Researcher: The target is a stress-response A/B barrel domain-containing protein.

Target sequence: MSANLSASLRHVVLFAFKDAAGADEIDAIASDFATLKNAIPAVAGFEWGTNVSPEGLNQGFTHCFTLSFRSVEDRDAYLVHPEHQRFVSTLGGLLEKSLVIDYWAQEE

Starting nanobody, numbered sequentially: QVQLVESGGGLVRTGGSLRLSCAASGSSARIPAIKWYRQAPGLQREWIATIVSENRVFYASSVEGRFTGSRENEETVYLYLNNLEPEDTAVYYCEVWDVETKEDYWGQGTQVTVSS

This is the structural model for those sequences.
């Protein structure tokens, strides 16, 4: 998250995919999600990765996406944006579960 | 409620081509994306492509460069199958996920058979 130091609202999304979801389609979902940072002006920062934690505490979650916003208003605009809705239509049938946490980042 | 009907399957020789169609009906709402899957006997269903618009199509690696998706309008997409191989023999399905109801809608499938 180095694109904008003032964007302190984090929207963290974890995905666990159904066993039937194929690797190619999951990769396409991750690539598609990454396009939202350029398609939706409200998104100030974006990063993602796959679980490499060795502790076995990931509870089936394999993918983590972290977005940054400058305000609650920008986060809300992202959630209702047509491109976000389109992305959800390609994602929702593949998910076993998701976990979402929004928080204000502490900076020093 | 969305209903999906695939068509255009058939028997074709190795190296041949087919055009599949998927028609969606039963809703006046926008359908933002339509997906194609295929399933060969004894295998799991395989994702092929996600068609968003005329210029935005995502492909599985197994078909990229040989298959081309296009969207005619809000309700109709095509999948052009080129340079077909026997391994492409499968029933091809289109699918829509309804964001509001959180339900999957699938077509009945269209059979593609590629002979050597």
């Amino acid at each position: 998250m180095s694109a904008n130091l003032s964007a302190s609202l984090r929207h963290v999304v974890l995905f666990a995919f159904k066993d039937a979801a194929g690797a190619d389609e999951i990769d396409a979902i991750a690539s598609d999600f990454a396009t939202l940072k350029n398609a939706i002006p409200a998104v100030a920062g974006f990063e993602w990765g796959t679980n490499v934690s060795p502790e076995g505490l990931n509870q089936g979650f394999t993918h983590c996406f972290t977005l940054s916003f400058r305000s609650v208003e920008d986060r809300d605009a992202y959630l209702v944006h047509p491109e976000h809705q389109r992305f959800v239509s390609t994602l929702g049938g593949l998910l076993e579960k998701s976990l979402v946490i929004d928080y204000w980042a502490q900076e020093e | 409620q969305v209903q999906l009907v695939e068509s255009g399957g058939g028997l074709v020789r190795t190296g041949g081509s087919l055009r599949l169609s998927c028609a969606a009906s039963g809703s006046s709402a926008r359908i933002p994306a339509i997906k194609w899957y295929r399933q060969a006997p004894g295998l799991q269903r395989e994702w092929i492509a996600t068609i968003v618009s005329e210029n935005r199509v995502f492909y599985a690696s197994s078909v990229e460069g040989r298959f081309t998706g296009s969207r005619e309008n809000e309700e109709t997409v095509y999948l052009y199958l080129n340079n077909l191989e026997p391994e492409d023999t499968a029933v091809y399905y289109c699918e829509v996920w309804d964001v509001e109801t959180k339900e999957d809608y699938w077509g009945q499938g269209t059979q593609v058979t590629v002979s050597s």

Modeller: All structures and outcomes here are computed, and none has been confirmed by experiment.

Researcher: The first step is F58Y+V99M+D104E. The binder's Phe58, in CDR2, lies against target Asp32. In CDR3, Val99 touches target Val88 and Ser89, while Asp104 has no steady partner. Is the target predicted to be held more firmly?

Modeller: Yes, more firmly, and this becomes the parent. Tyr58 hydrogen-bonds to target Asp32 and also meets Ala28, Met99 extends to target Gln85, and Glu104 grazes target Gly93. The added hydroxyl and longer reach plausibly help, though no single change can take the credit.

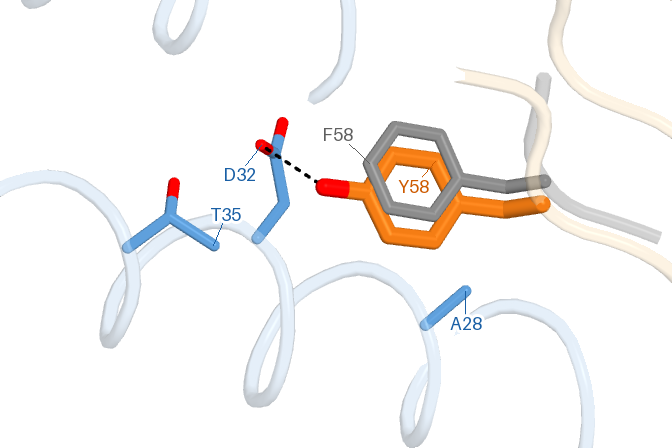
F58Y near target Ala28, Asp32 and Thr35, with the old side chain gray, the new orange and target residues blue. Throughout, dashed lines are the polar contacts of just the one model drawn; the text counts only contacts that most of the models share.

Researcher: Pro32 in CDR1 rests on target Arg86 and Ser89. Arg56 in CDR2 forms a salt bridge with target Glu83, close to the like-charged Arg86, and Tyr58 bonds to target Asp32. Would P32F+R56F+Y58D be predicted stronger or weaker?

Modeller: Much weaker, with no reliable placement on the target. Phenylalanine cannot keep the salt bridge, and Asp58 would probably repel target Asp32.

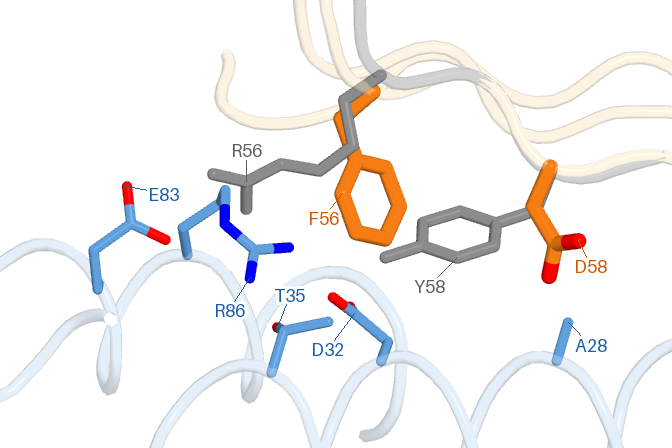
R56F+Y58D laid onto the parent's pose, near target Asp32, Glu83 and Arg86.

Researcher: P32R+R56Q+E104L again replaces Pro32 and Arg56, plus Glu104 at the edge of target Gly93. Sort the prediction: stronger, weaker or no change?

Modeller: Weaker by far, and the binding geometry is uncertain. Gln56 lacks the charge to pair with target Glu83, while the binder's Arg32 could repel target Arg86.

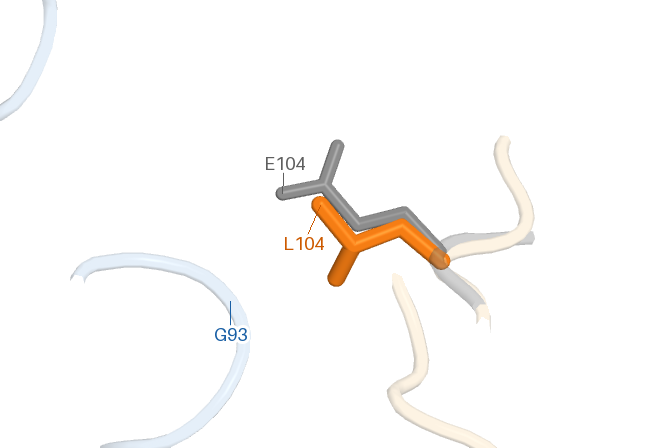
E104L laid onto the parent's pose, beside target Gly93.

Researcher: Ala33 in CDR1 skims target Ser89 and Thr90, Val52 in CDR2 touches target Arg86, and Trp97 in CDR3 covers target Ser89, Gly92 and Gly93. Is A33S+V52I+W97Y predicted to bind worse than the parent?

Modeller: No, they're comparable, so the parent stays. Ser33 hydrogen-bonds to target Thr90, Ile52 keeps target Arg86, and Arg56 gains a bond to target Thr35. Tyr97 covers the glycines but leaves target Ser89, and Met99 loses target Gln85. Gains and losses may cancel.

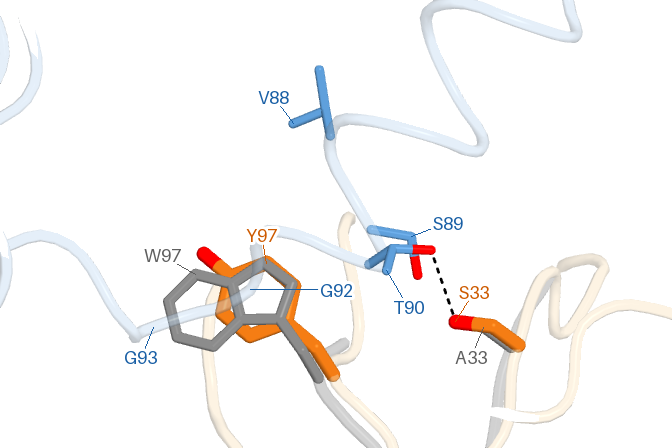
W97Y+A33S near target Ser89, Thr90, Gly92 and Gly93.

Researcher: P32A+R56S+W97L shrinks the binder residues facing target Arg86, Glu83 and the glycine loop, respectively. Is a firmer hold expected?

Modeller: No, a far looser one. Ala32 only brushes target Ser89, Ser56 gives up the salt bridge, and Leu97 retains just target Gly92. New contacts from Ala33 and Glu104 apparently cannot offset the lost charge pairing and surface coverage.

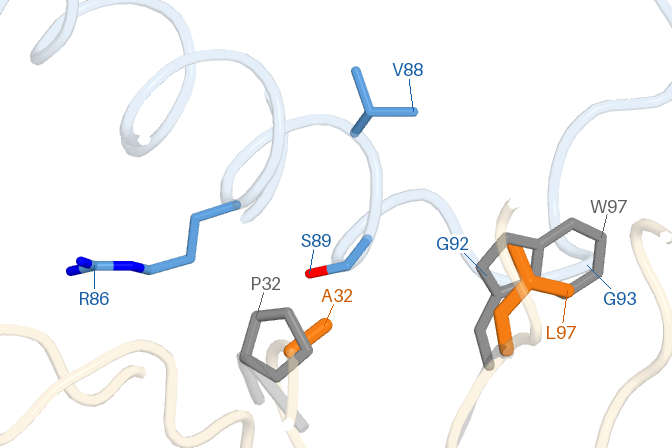
W97L+P32A near target Arg86, Ser89, Gly92 and Gly93.

Researcher: Lys35 in CDR1 forms a salt bridge with target Glu25 and lies along target Thr90, bonding to its backbone. P32S+K35G+W97S replaces it and both rings touching target Ser89. Is the prediction stronger or weaker?

Modeller: Much weaker, without a trustworthy pose. Glycine offers none of lysine's interactions, and small serines probably leave gaps where the rings sat.

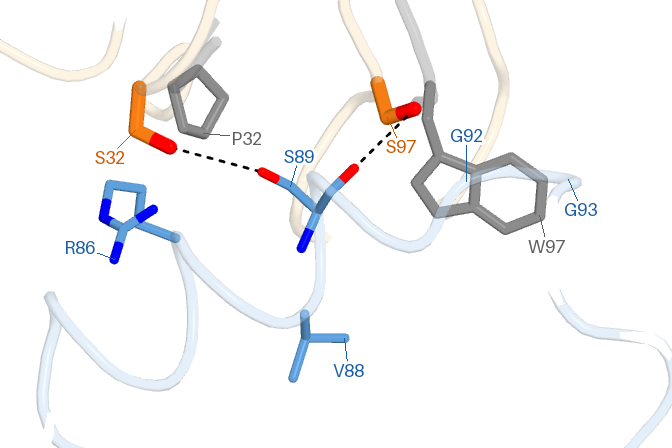
W97S+P32S near target Arg86, Ser89, Gly92 and Gly93.

Researcher: R56N+Y58D+W97F alters the binder's partners for target Glu83, Asp32 and the glycine loop. Which bin does the prediction fall in?

Modeller: Weaker binder, by a wide margin, with no dependable arrangement. Phe97 remains aromatic, so I suspect CDR2 more: it loses a positive charge and gains a negative one opposite acidic target residues.

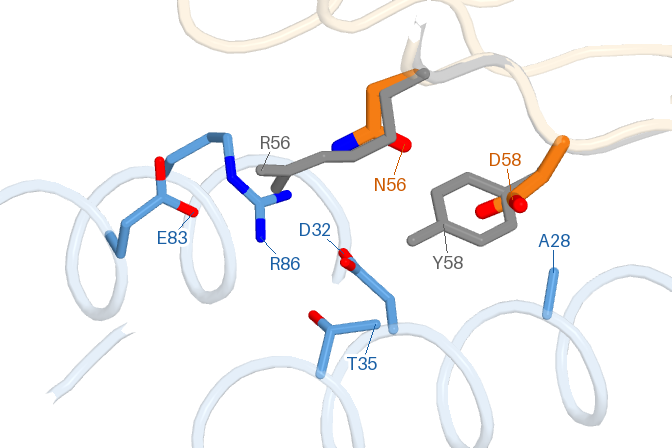
R56N+Y58D laid onto the parent's pose, near target Asp32, Glu83 and Arg86.

Researcher: Ala33 sits lightly on target Ser89 and Thr90, Val52 meets target Arg86, and Glu104 grazes target Gly93. Is A33L+V52L+E104Q predicted to be worse?

Modeller: No, about equal, and it isn't kept. Leu33 fits more closely against target Ser89 and Thr90, Leu52 retains target Arg86, and Gln104 has no lasting contact. Pro32 and Trp97 both lose target Ser89, so the extra bulk may merely redistribute contact.

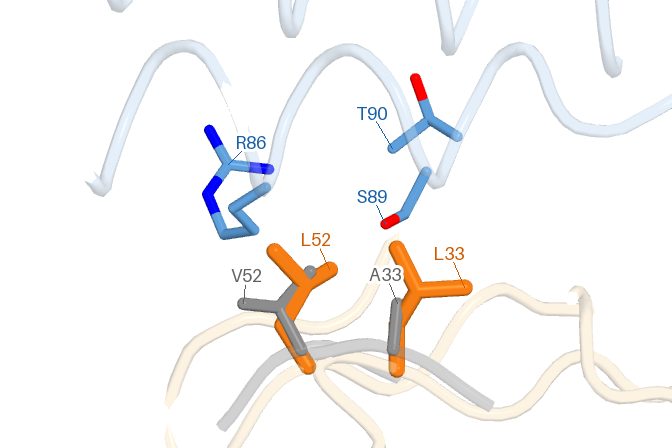
A33L+V52L near target Arg86, Ser89 and Thr90.

Researcher: Thr50 in CDR2 just reaches target Thr90, while Arg56 and Tyr58 engage target Glu83 and Asp32. Does T50L+R56S+Y58N give a firmer modelled hold?

Modeller: No, less firm. Leu50 settles against target Thr90, but Ser56 loses contact and Asn58 keeps only target Ala28. Pro32 and Met99 also shed contacts. Closer packing at 50 seems insufficient to replace the polar links.

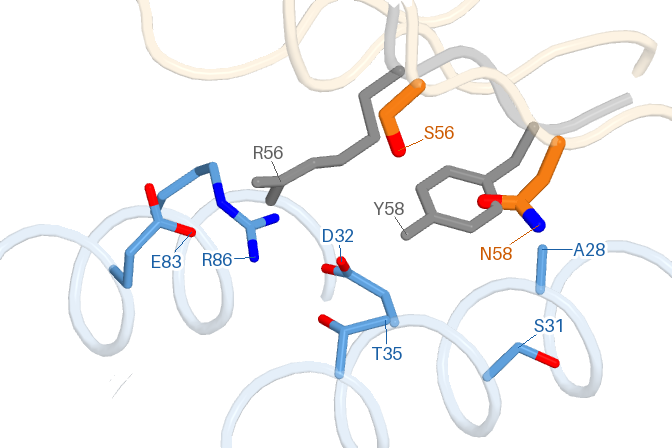
Y58N+R56S near target Ala28, Asp32, Glu83 and Arg86.

Researcher: R56P+Y58K+W97F replaces the arginine at target Glu83, the tyrosine at target Asp32 and the tryptophan over the glycine loop. Would you expect stronger or weaker binding?

Modeller: Weaker, in the prediction. Lys58 forms a salt bridge with target Asp32 but misses Ala28, Pro56 has no steady contact, and Phe97 covers only the glycines. The new charge pair apparently fails to repay the losses.

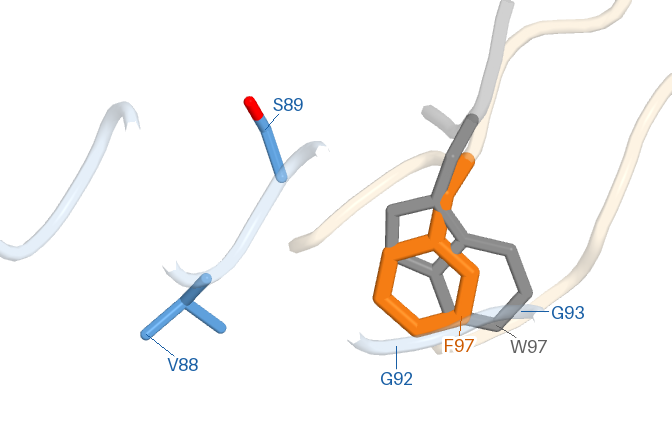
W97F near target Val88, Ser89, Gly92 and Gly93.

Researcher: Val52, Arg56 and Tyr58 face target Arg86, Glu83 and Asp32, respectively. How does the prediction sort V52M+R56D+Y58G?

Modeller: Weaker binder. Met52 keeps target Arg86, but Asp56 and Gly58 both disengage. Trp97 gains target Val88 and Glu104 pairs with target Lys18, yet these seem poor substitutes for CDR2's hold on the acidic patch.

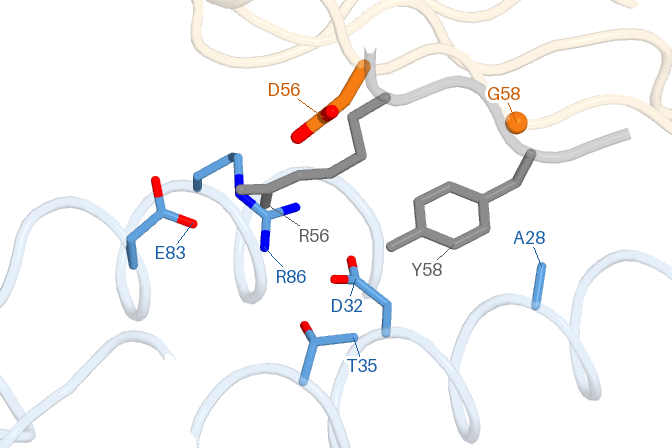
R56D+Y58G near target Ala28, Asp32, Glu83 and Arg86.

Researcher: T50D+Y58Q+E104L changes the light contacts with target Thr90 and Gly93, and the ring against target Ala28 and Asp32. Is it predicted to be worse?

Modeller: Yes, far worse, with the pose unresolved even though Arg56 remains. Burying a carboxylate at 50 could be costly, and glutamine lacks tyrosine's broad face.

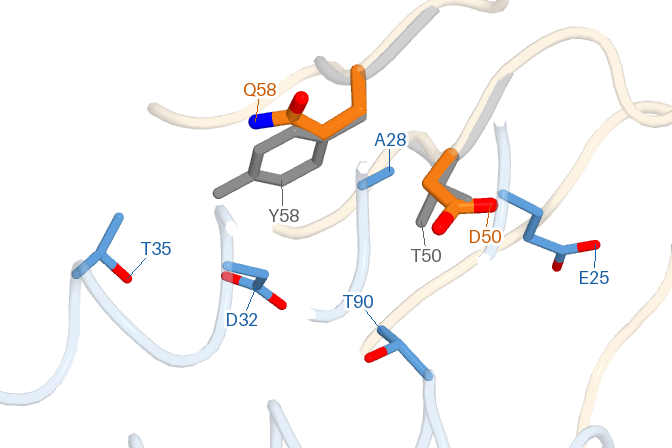
Y58Q+T50D laid onto the parent's pose, near target Glu25, Asp32 and Thr90.

Researcher: Does T50K+V52T+Y58I, replacing the binder's contacts with target Thr90, Arg86 and Asp32, tighten the predicted hold?

Modeller: No, it loosens greatly, and no convincing complex emerges. Lys50 may crowd the interface, Thr52 makes a packing position more polar, and Ile58 cannot hydrogen-bond to target Asp32.

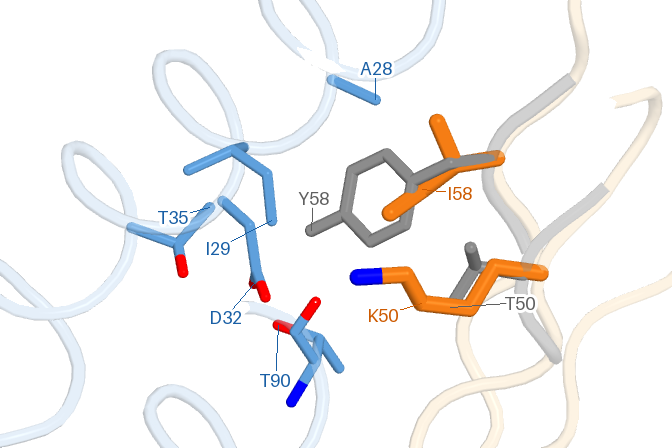
Y58I+T50K laid onto the parent's pose, near target Ala28, Asp32 and Thr90.

Researcher: Pro32 touches target Arg86 and Ser89, Lys35 links target Glu25 and Thr90, and Tyr58 bonds to target Asp32. Is P32S+K35Y+Y58T computed to be stronger or weaker?

Modeller: Much weaker, and its placement is doubtful. Tyr35 cannot supply the charge that target Glu25 pairs with, while Ser32 and Thr58 probably cover less surface.

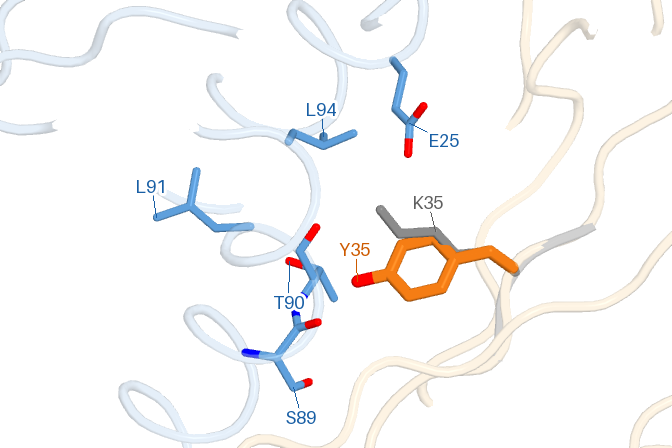
K35Y laid onto the parent's pose, near target Glu25, Ser89 and Thr90.

Researcher: K35G+T50D+R56M replaces the binder's partners for target Glu25 and Glu83, along with the threonine beside target Thr90. Which predicted bin?

Modeller: Weaker binder, drastically, with no credible docking. Removing both positive charges and adding a negative one likely makes a poor match for this acidic surface.

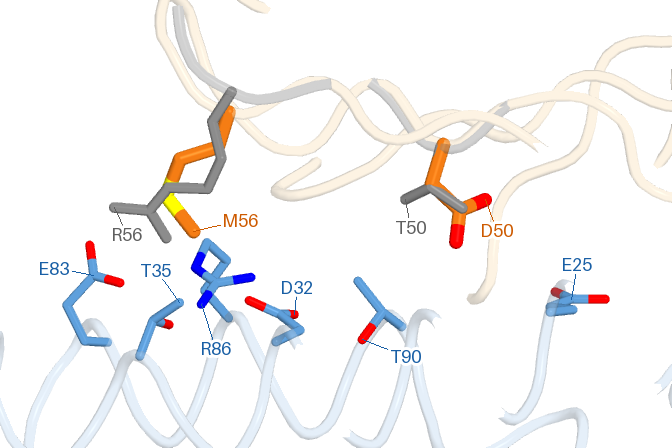
R56M+T50D laid onto the parent's pose, near target Glu25, Asp32, Glu83 and Thr90.

Researcher: Tyr58 meets target Ala28 and Asp32, Trp97 spans target Ser89 and the glycines, and Met99 touches target Gln85, Val88 and Ser89. Is Y58R+W97H+M99N predicted to bind worse?

Modeller: Yes, worse. Arg58 forms a salt bridge with target Asp32, Asn99 bonds to the target backbone at Gln85 and Ser89, and Ala33 and Glu104 gain hydrogen bonds. His97 loses target Gly93, and framework Tyr37 stops packing against target Glu25. The contacts don't clearly explain this, though burying polar groups costs their bonds to water.

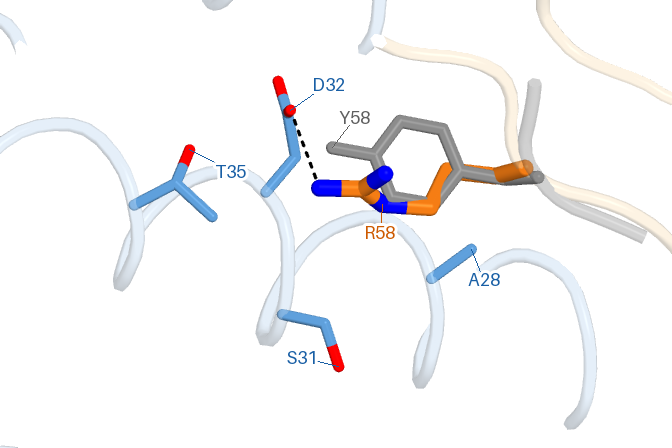
Y58R near target Ala28, Ser31, Asp32 and Thr35.

Researcher: K35Q+Y58R+W97F changes the residues holding target Glu25 and Thr90, Ala28 and Asp32, and the glycine loop. Is the modelled hold firmer?

Modeller: No, far less firm. Gln35 keeps the backbone bond to target Thr90 but loses the Glu25 salt bridge. Arg58 pairs with target Asp32 while leaving Ala28, and Phe97 preserves the tryptophan's contacts. I suspect the lost lysine, though it isn't changed alone.

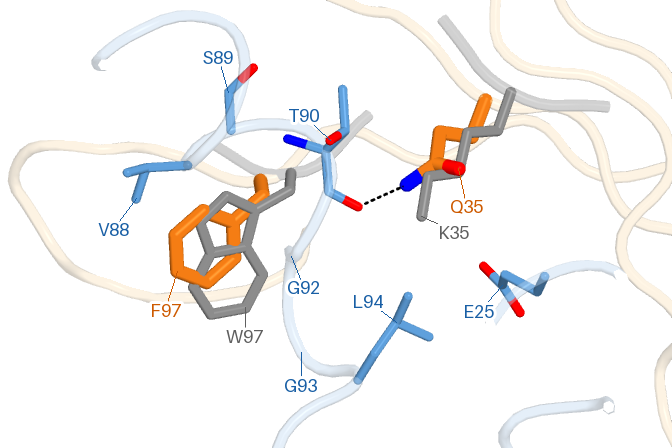
W97F+K35Q near target Glu25, Ser89, Thr90, Gly92 and Gly93.

Researcher: Pro32 rests on target Arg86 and Ser89, Ala33 skims target Ser89 and Thr90, and Val52 touches target Arg86. Would P32L+A33S+V52I be predicted stronger or weaker?

Modeller: Stronger, and it becomes the parent. Leu32 adds target Gln85, Ser33 hydrogen-bonds to target Ser89, and Ile52 adds target Thr90, although Trp97 loses target Ser89. The target's helix is probably covered more snugly. A33S+V52I gave no gain alongside W97Y, so Leu32 may matter, but keeping Trp97 could too.

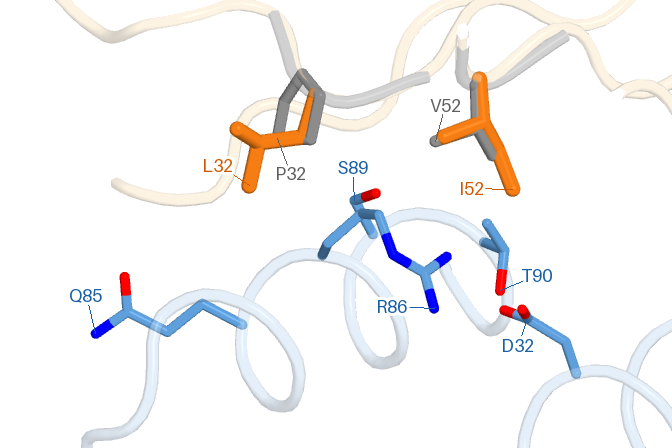
P32L+V52I near target Gln85, Arg86, Ser89 and Thr90.

Researcher: Arg30 in CDR1 has no steady partner, Trp97 covers target Gly92 and Gly93, and Met99 touches target Gln85, Val88 and Ser89. Where does the prediction put R30P+W97Y+M99V?

Modeller: No change, so the parent stays. Pro30 makes no lasting contact either, Tyr97 covers the same glycines, and Val99 gives up only target Gln85. That extra reach seems dispensable here.

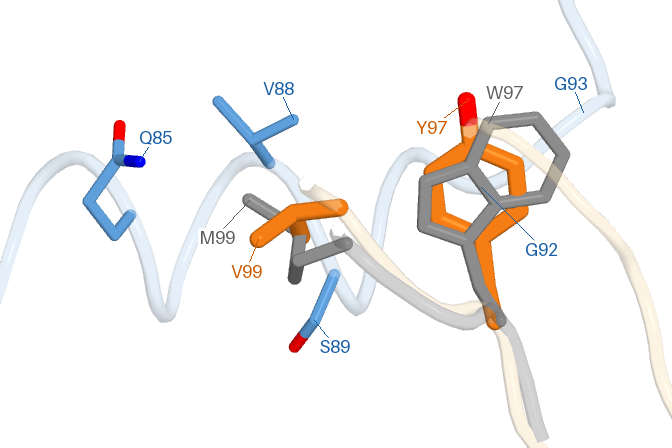
W97Y+M99V near target Gln85, Val88, Ser89, Gly92 and Gly93.

Researcher: Which design is best overall?

Modeller: The one carrying F58Y+V99M+D104E and P32L+A33S+V52I. It has a confidently modelled interface and is predicted to bind better than the start.

Final sequence: QVQLVESGGGLVRTGGSLRLSCAASGSSARILSIKWYRQAPGLQREWIATIISENRVYYASSVEGRFTGSRENEETVYLYLNNLEPEDTAVYYCEVWDMETKEEYWGQGTQVTVSS

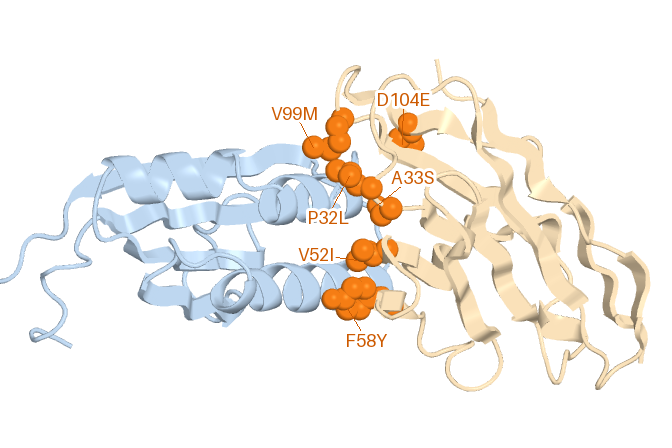
The final complex, target pale blue and binder pale orange, with side chains that differ from the start as orange spheres.

Researcher: What does this target want from a binder?

Modeller: The predictions favor positive charges facing its acidic residues: Lys35 for target Glu25, and Arg56 for target Asp32 and Glu83. They also favor Tyr58, with a ring and hydroxyl against target Ala28 and Asp32. Every variant replacing any of these fares worse, though always with other changes present. Framework Tyr37, Trp47 and Ser61, never varied, support the contact around target Asp24, Glu25 and Ala28.

Along the target helix from Gln85 to Thr90, the favored binder offers hydrophobic Leu32 and Ile52, a hydrogen-bonding Ser33, and methionine or valine at 99. Tryptophan or tyrosine at 97 suits the target's glycine loop, probably because glycines let a flat ring lie close. The predictions argue against charges at binder position 50, acids at 56 or 58, small side chains at 32 or 97, and trading established packing for extra polar bonds.